# Side-chain swaps in a nanobody against the UPF0102 protein E7508_07640

The target was the UPF0102 protein E7508_07640 from Ruminococcus.

Target sequence: MRKNNYGREYEQIVCGYLESQGMKILDRNFTVSGGEADIIASDGMYICFVEVKYRTVRAVDAYSSVGFKKQGRIIKAAKGYLSKHRTELQPRFDVVFVFSDDGEIIFDYIKNAYDASQR

Starting nanobody, numbered sequentially along the chain: QVQLVESGGGSVQAGGSLRLSCAASGKISNLGLMGWFRQAPGKEREGVAALLVGANYPYYADSVKGRFTVSLDNAKNTVYLQMNSLKPEDTALYYCAAAKRASRLSVSLEEYAYWGQGTQVTVSA

All structures and outcomes described here were predicted by computation, and none was checked by experiment.

## Trial 1: G32N/G54N/Y59W/R101N

The G32N/G54N/Y59W/R101N variant was predicted to bind far worse than the starting design, which remained the incumbent. Binder G32, G54 and R101 had only grazed the target's helix between G16 and Q21, while binder Y59 had rested against target G103 and E104. The variant could not be placed reliably on the target, so there were no new contacts to show which swap did the harm.

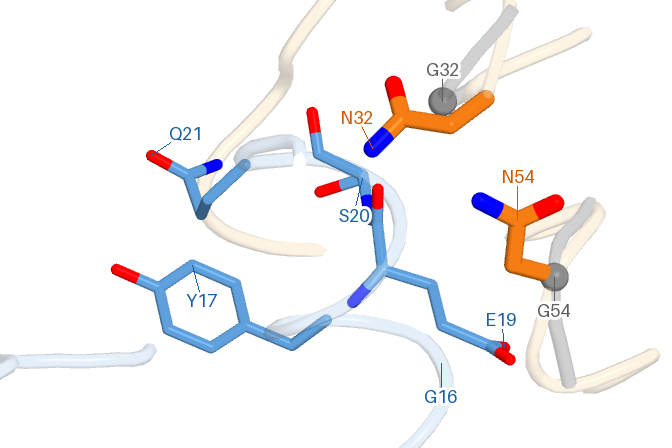
G54N and G32N overlaid on the earlier pose near target G16, Y17, E19, S20 and Q21, with old side chains gray, new ones orange and target residues blue. The close-ups each come from a single predicted structure, whose polar contacts are dashed; only those that persist from model to model count as bonds in the text.

## Trial 2: L52A/Y57V/R104K/S108G

The predicted effect of L52A/Y57V/R104K/S108G on binding was strongly negative. In CDR2, L52 had nestled against target I13, G16 and F107, and Y57 had covered target E9 and I13, hydrogen bonding to the glutamate. In CDR3, R104 had leaned on target I106, and S108 had brushed target E104. No dependable complex emerged. Shrinking both CDR2 side chains plausibly removed useful nonpolar contact, though no swap was isolated.

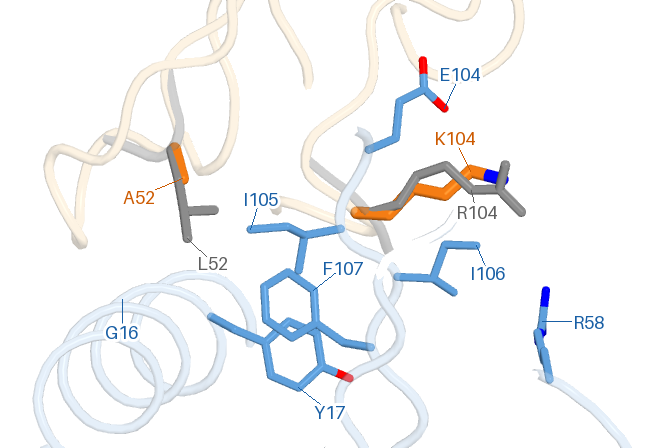
R104K and L52A overlaid on the earlier pose, with target G16, Y17, R58 and E104 through F107.

## Trial 3: S103G

S103G was likely a wash for predicted binding, and it was not kept. Binder S103, in CDR3, had made a backbone hydrogen bond with the backbone of F107 on a target strand. Glycine retained only faint contact there, so the contacts did not explain the unchanged outcome.

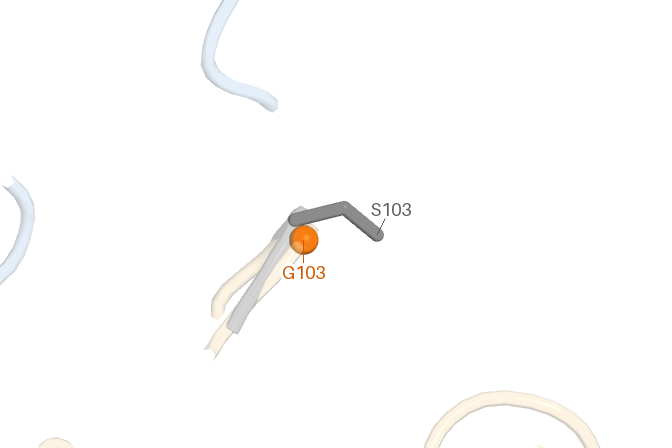
S103G in the binder, with no target residue near enough to be drawn.

## Trial 4: Y57V/R101T/R104I/V107R

For the binder carrying Y57V/R101T/R104I/V107R, modelled association was strongly disfavored relative to the incumbent. Binder R101 and V107 had made only glancing contacts, whereas Y57 had engaged target E9 and I13, and binder R104 had lain against target I106. Isoleucine removed a positive charge near target R58, which might in principle have eased repulsion. With no trustworthy placement of the variant, however, the individual effects could not be separated.

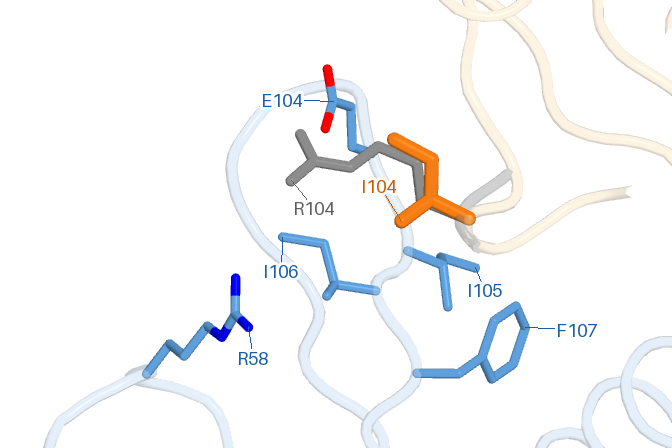
R104I with target R58 and E104 through F107.

## Trial 5: G32L

The G32L variant was expected to bind far worse than the incumbent. Binder G32, in CDR1, had only skimmed target S20, yet this swap alone left no convincing bound arrangement. There may have been too little room for leucine, or the loop may have needed a backbone shape that glycine adopts easily. A residue with little contact can still be hard to replace.

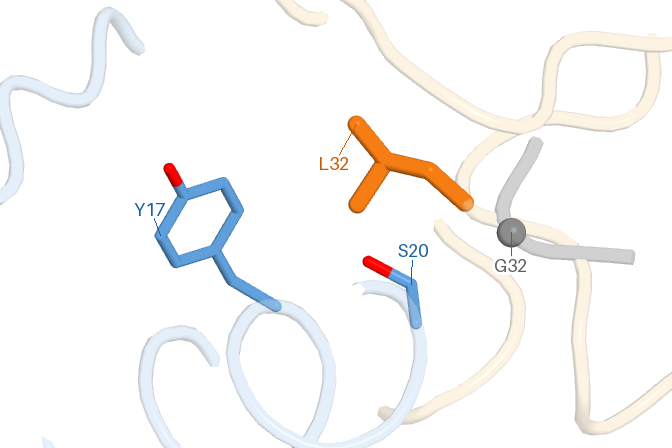
G32L beside target Y17 and S20.

## Trial 6: Y57S

The computed effect of Y57S on binding was negative. The binder's tyrosine had hydrogen bonded to target E9 and lain across E9 and I13, while serine scarcely reached I13. Both side chains carry a hydroxyl, so the loss probably reflected the reach and surface that the aromatic ring had supplied.

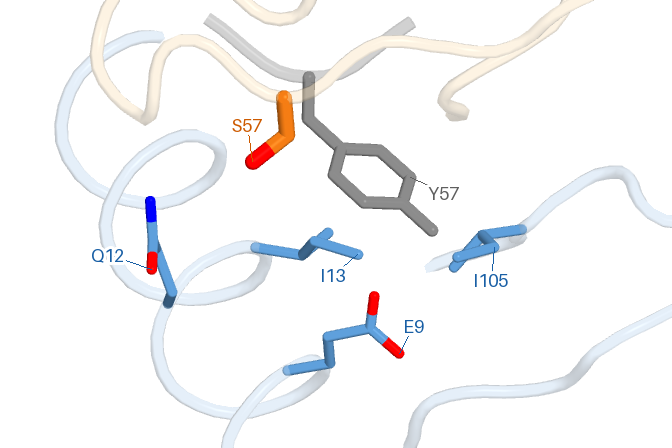
Y57S with target E9, Q12, I13 and I105.

## Trial 7: S106G

S106G was likely an improvement in predicted binding, and this variant became the incumbent. Binder S106, in CDR3, had pressed against target E104 and hydrogen bonded to it, whereas glycine hardly met it. Those lost contacts did not explain the gain. One possibility is that glycine let the loop settle more comfortably along the target strand.

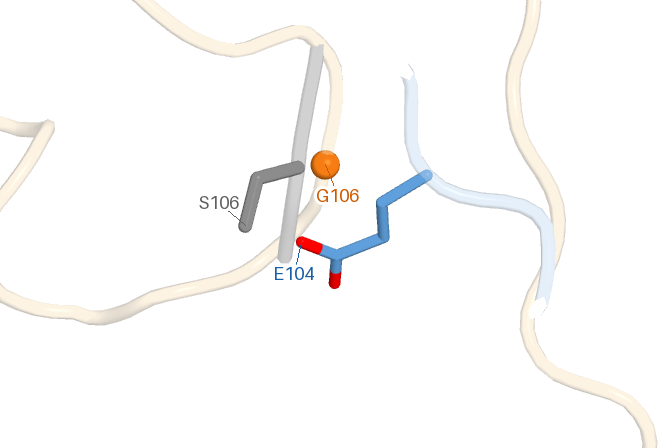
S106G beside target E104.

## Trial 8: S103G

With S103G added to the S106G design, predicted association was on par with the incumbent, and the swap was again left behind. This time the binder's glycine preserved the hydrogen bond with the backbone of target F107. A bond between main chains does not need a side chain, and the serine's appeared to contribute little in either background.

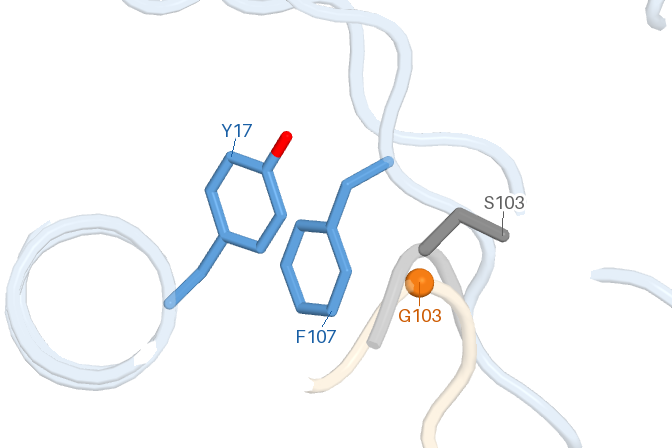
S103G with target Y17 and F107.

## Trial 9: Y57F

The Y57F variant was predicted to bind about as well as the incumbent, which stayed in place. Phenylalanine gave up the hydrogen bond to target E9 and a contact with target I105, but still covered E9 and I13. Taken with the loss from Y57S, this suggested that the ring mattered more than its hydroxyl.

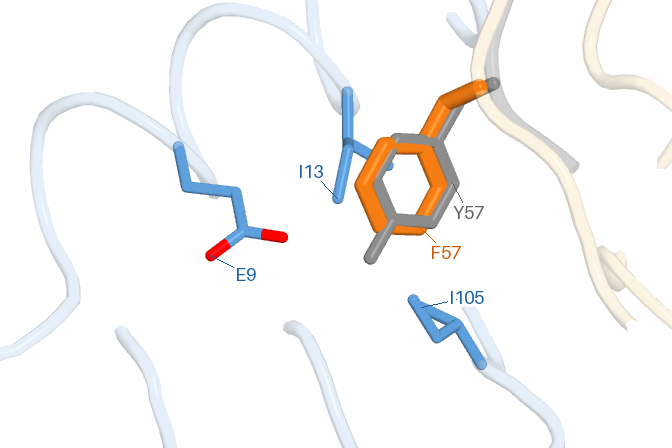
Y57F with target E9, I13 and I105.

## Trial 10: G32S/Y59K/A102T/R104K

The modelled effect of G32S/Y59K/A102T/R104K on binding was strongly negative. Binder K59 only grazed target G103 and I105, where tyrosine had sat against G103 and E104. Binder T102 lost the backbone hydrogen bond that alanine had made to target Q21. The incumbent's R104 had formed salt bridges with target D101 and E104, and lysine kept only the latter.

There were gains too, as binder S32 met target S20 more closely and binder S108 hydrogen bonded to target E104. These evidently did not compensate, although the blame could not be assigned to one swap.

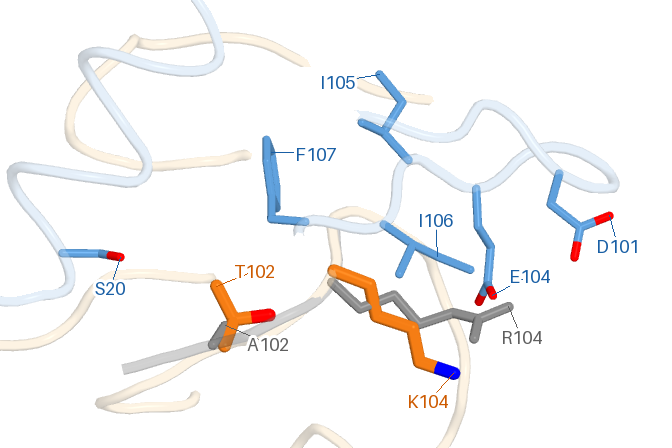
R104K and A102T with target S20, D101 and E104 through F107.

## Trial 11: Y59H/A102V

Y59H/A102V was likely an improvement in computed binding, and both swaps were carried forward. Binder H59 kept tyrosine's contacts with target G103 and E104 and added a hydrogen bond to that glycine's backbone. Binder V102 retained the backbone bond to target Q21 and now reached target S20 and F107, while binder L52 lost its contact with F107. Histidine's polar ring may have suited the target's loop backbone, and valine's branched, nonpolar side chain the phenyl ring. Either or both could have produced the gain.

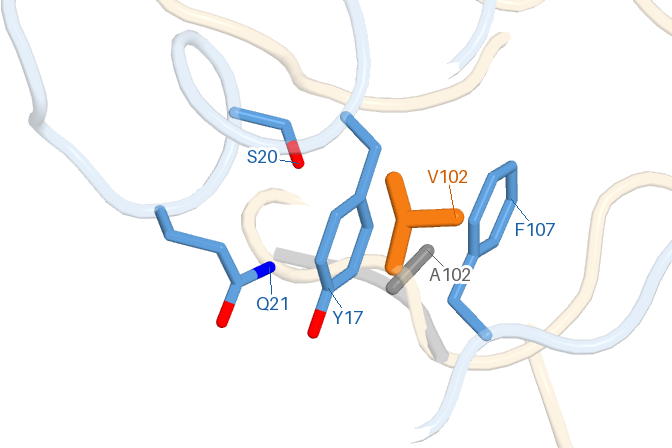
A102V with target Y17, S20, Q21 and F107.

## Trial 12: L52R/Y57D/R104I/S108Y

For the binder carrying L52R/Y57D/R104I/S108Y, predicted association was heavily disfavored relative to the incumbent, and no reliable complex was found. Binder L52 and Y57, which had both rested on nonpolar target I13, became charged, with the aspartate liable to repel target E9. R104I removed the charge that had paired with target D101 and E104, and S108Y added bulk where contact had been slight. Any of these could have contributed.

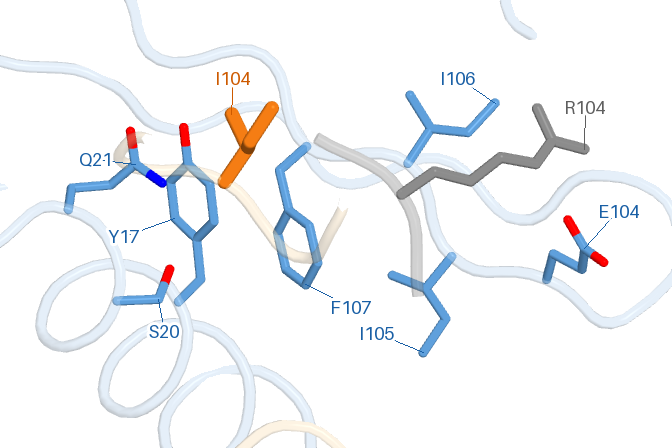
R104I overlaid on the earlier pose, with target Y17, S20, Q21 and E104 through F107.

## Trial 13: L52V/S108K

The L52V/S108K variant was expected to bind worse than the incumbent. At binder position 52, valine still met target G16 but no longer reached I13. Binder K108 lay closer against target E104 than serine had, and binder V102 gained contact with target Y17 and a backbone hydrogen bond to S20. The lost hydrophobic contact with I13 was a plausible cause, though L52V was not tried alone.

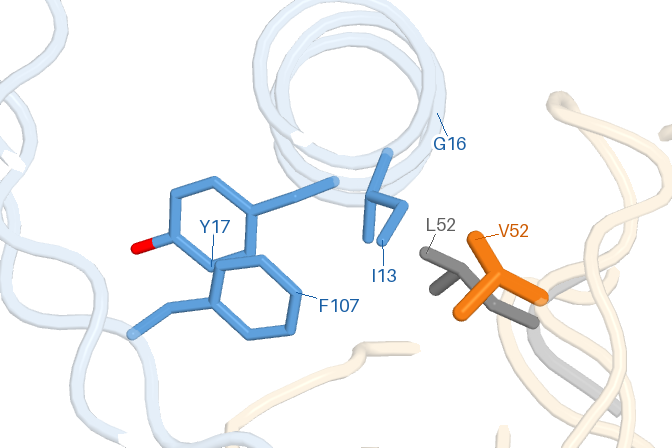
L52V with target I13, G16, Y17 and F107.

## Trial 14: G54K/K100R/S103G/S108K

The predicted effect of G54K/K100R/S103G/S108K on binding was positive, and all four swaps entered the incumbent. Binder K54 stretched along target G16, E19 and S20, where glycine had made little contact. Binder K108 rested on target E104, and binder V102 again picked up target Y17. K100R left a faint contact with target S20 unchanged, and S103G preserved the main-chain bond to target F107.

Both new lysines lay beside glutamates, so added surface and complementary charge may have helped, although neither formed a salt bridge. S108K had now appeared in both a loss and a gain, leaving its own contribution uncertain.

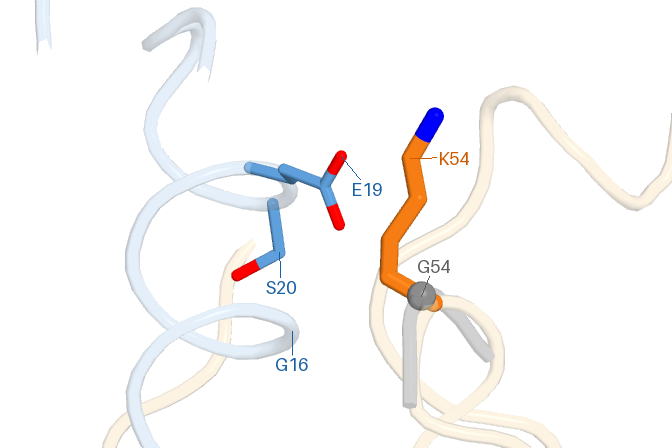
G54K with target G16, E19 and S20.

## Trial 15: Y57F/H59G

Y57F/H59G was likely a large setback for predicted binding. Binder F57 still covered target E9 and I13, without the hydrogen bond. Binder G59 made no steady contact, whereas histidine had bonded to the backbone of target G103 and leaned on E104. Because Y57F alone had been neutral, losing the histidine was the likelier cause, although that comparison came from an earlier incumbent.

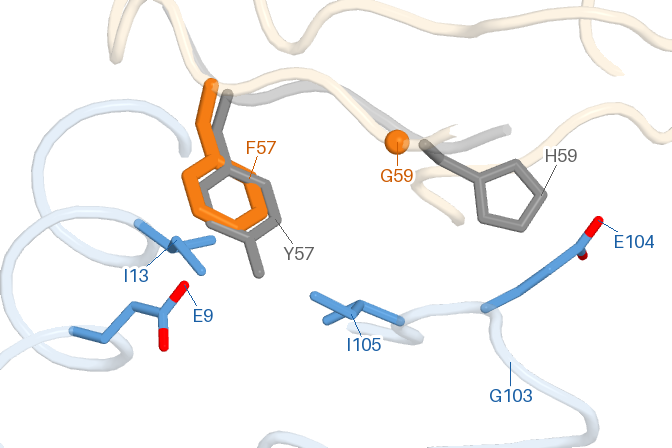
Y57F and H59G with target E9, I13, G103, E104 and I105.

## The final design

The best design came from trial 14 and carried G54K/Y59H/K100R/A102V/S103G/S106G/S108K. It was predicted to bind far better than the starting nanobody, with a confidently modelled interface.

Final sequence: QVQLVESGGGSVQAGGSLRLSCAASGKISNLGLMGWFRQAPGKEREGVAALLVKANYPHYADSVKGRFTVSLDNAKNTVYLQMNSLKPEDTALYYCAAARRVGRLGVKLEEYAYWGQGTQVTVSA

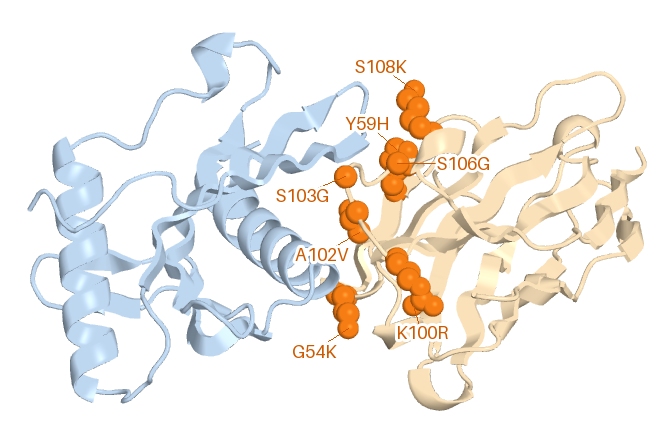
The final complex, with the target pale blue, the binder pale orange and side chains that differ from the start as orange spheres.

## What this target wants from a binder

Against the target's helix, the predictions favored a nonpolar side chain at binder position 52 long enough to reach target I13, as leucine was, and an aromatic ring at binder position 57 over target E9 and I13, with the hydroxyl optional. Binder K54 beside target E19 and binder H59 at the backbone of target G103 also featured in gains, always alongside other swaps.

Along the target's strand, the favored design used the backbone of binder G103, L105 and V107 to hydrogen bond with target F107, I105 and E104, respectively. Binder V102 offered nonpolar surface to target Y17 and F107. Binder R104 paired with acidic target D101 and E104, with binder K108 also against E104, and glycine was preferred to serine at binder position 106.

The predictions argued against replacing binder G32, most clearly with leucine, and against losing the ring at position 57. With less certainty, since the swaps came in groups, they also disfavored shortening or charging binder L52, putting glycine, lysine or tryptophan at position 59, and giving up R104.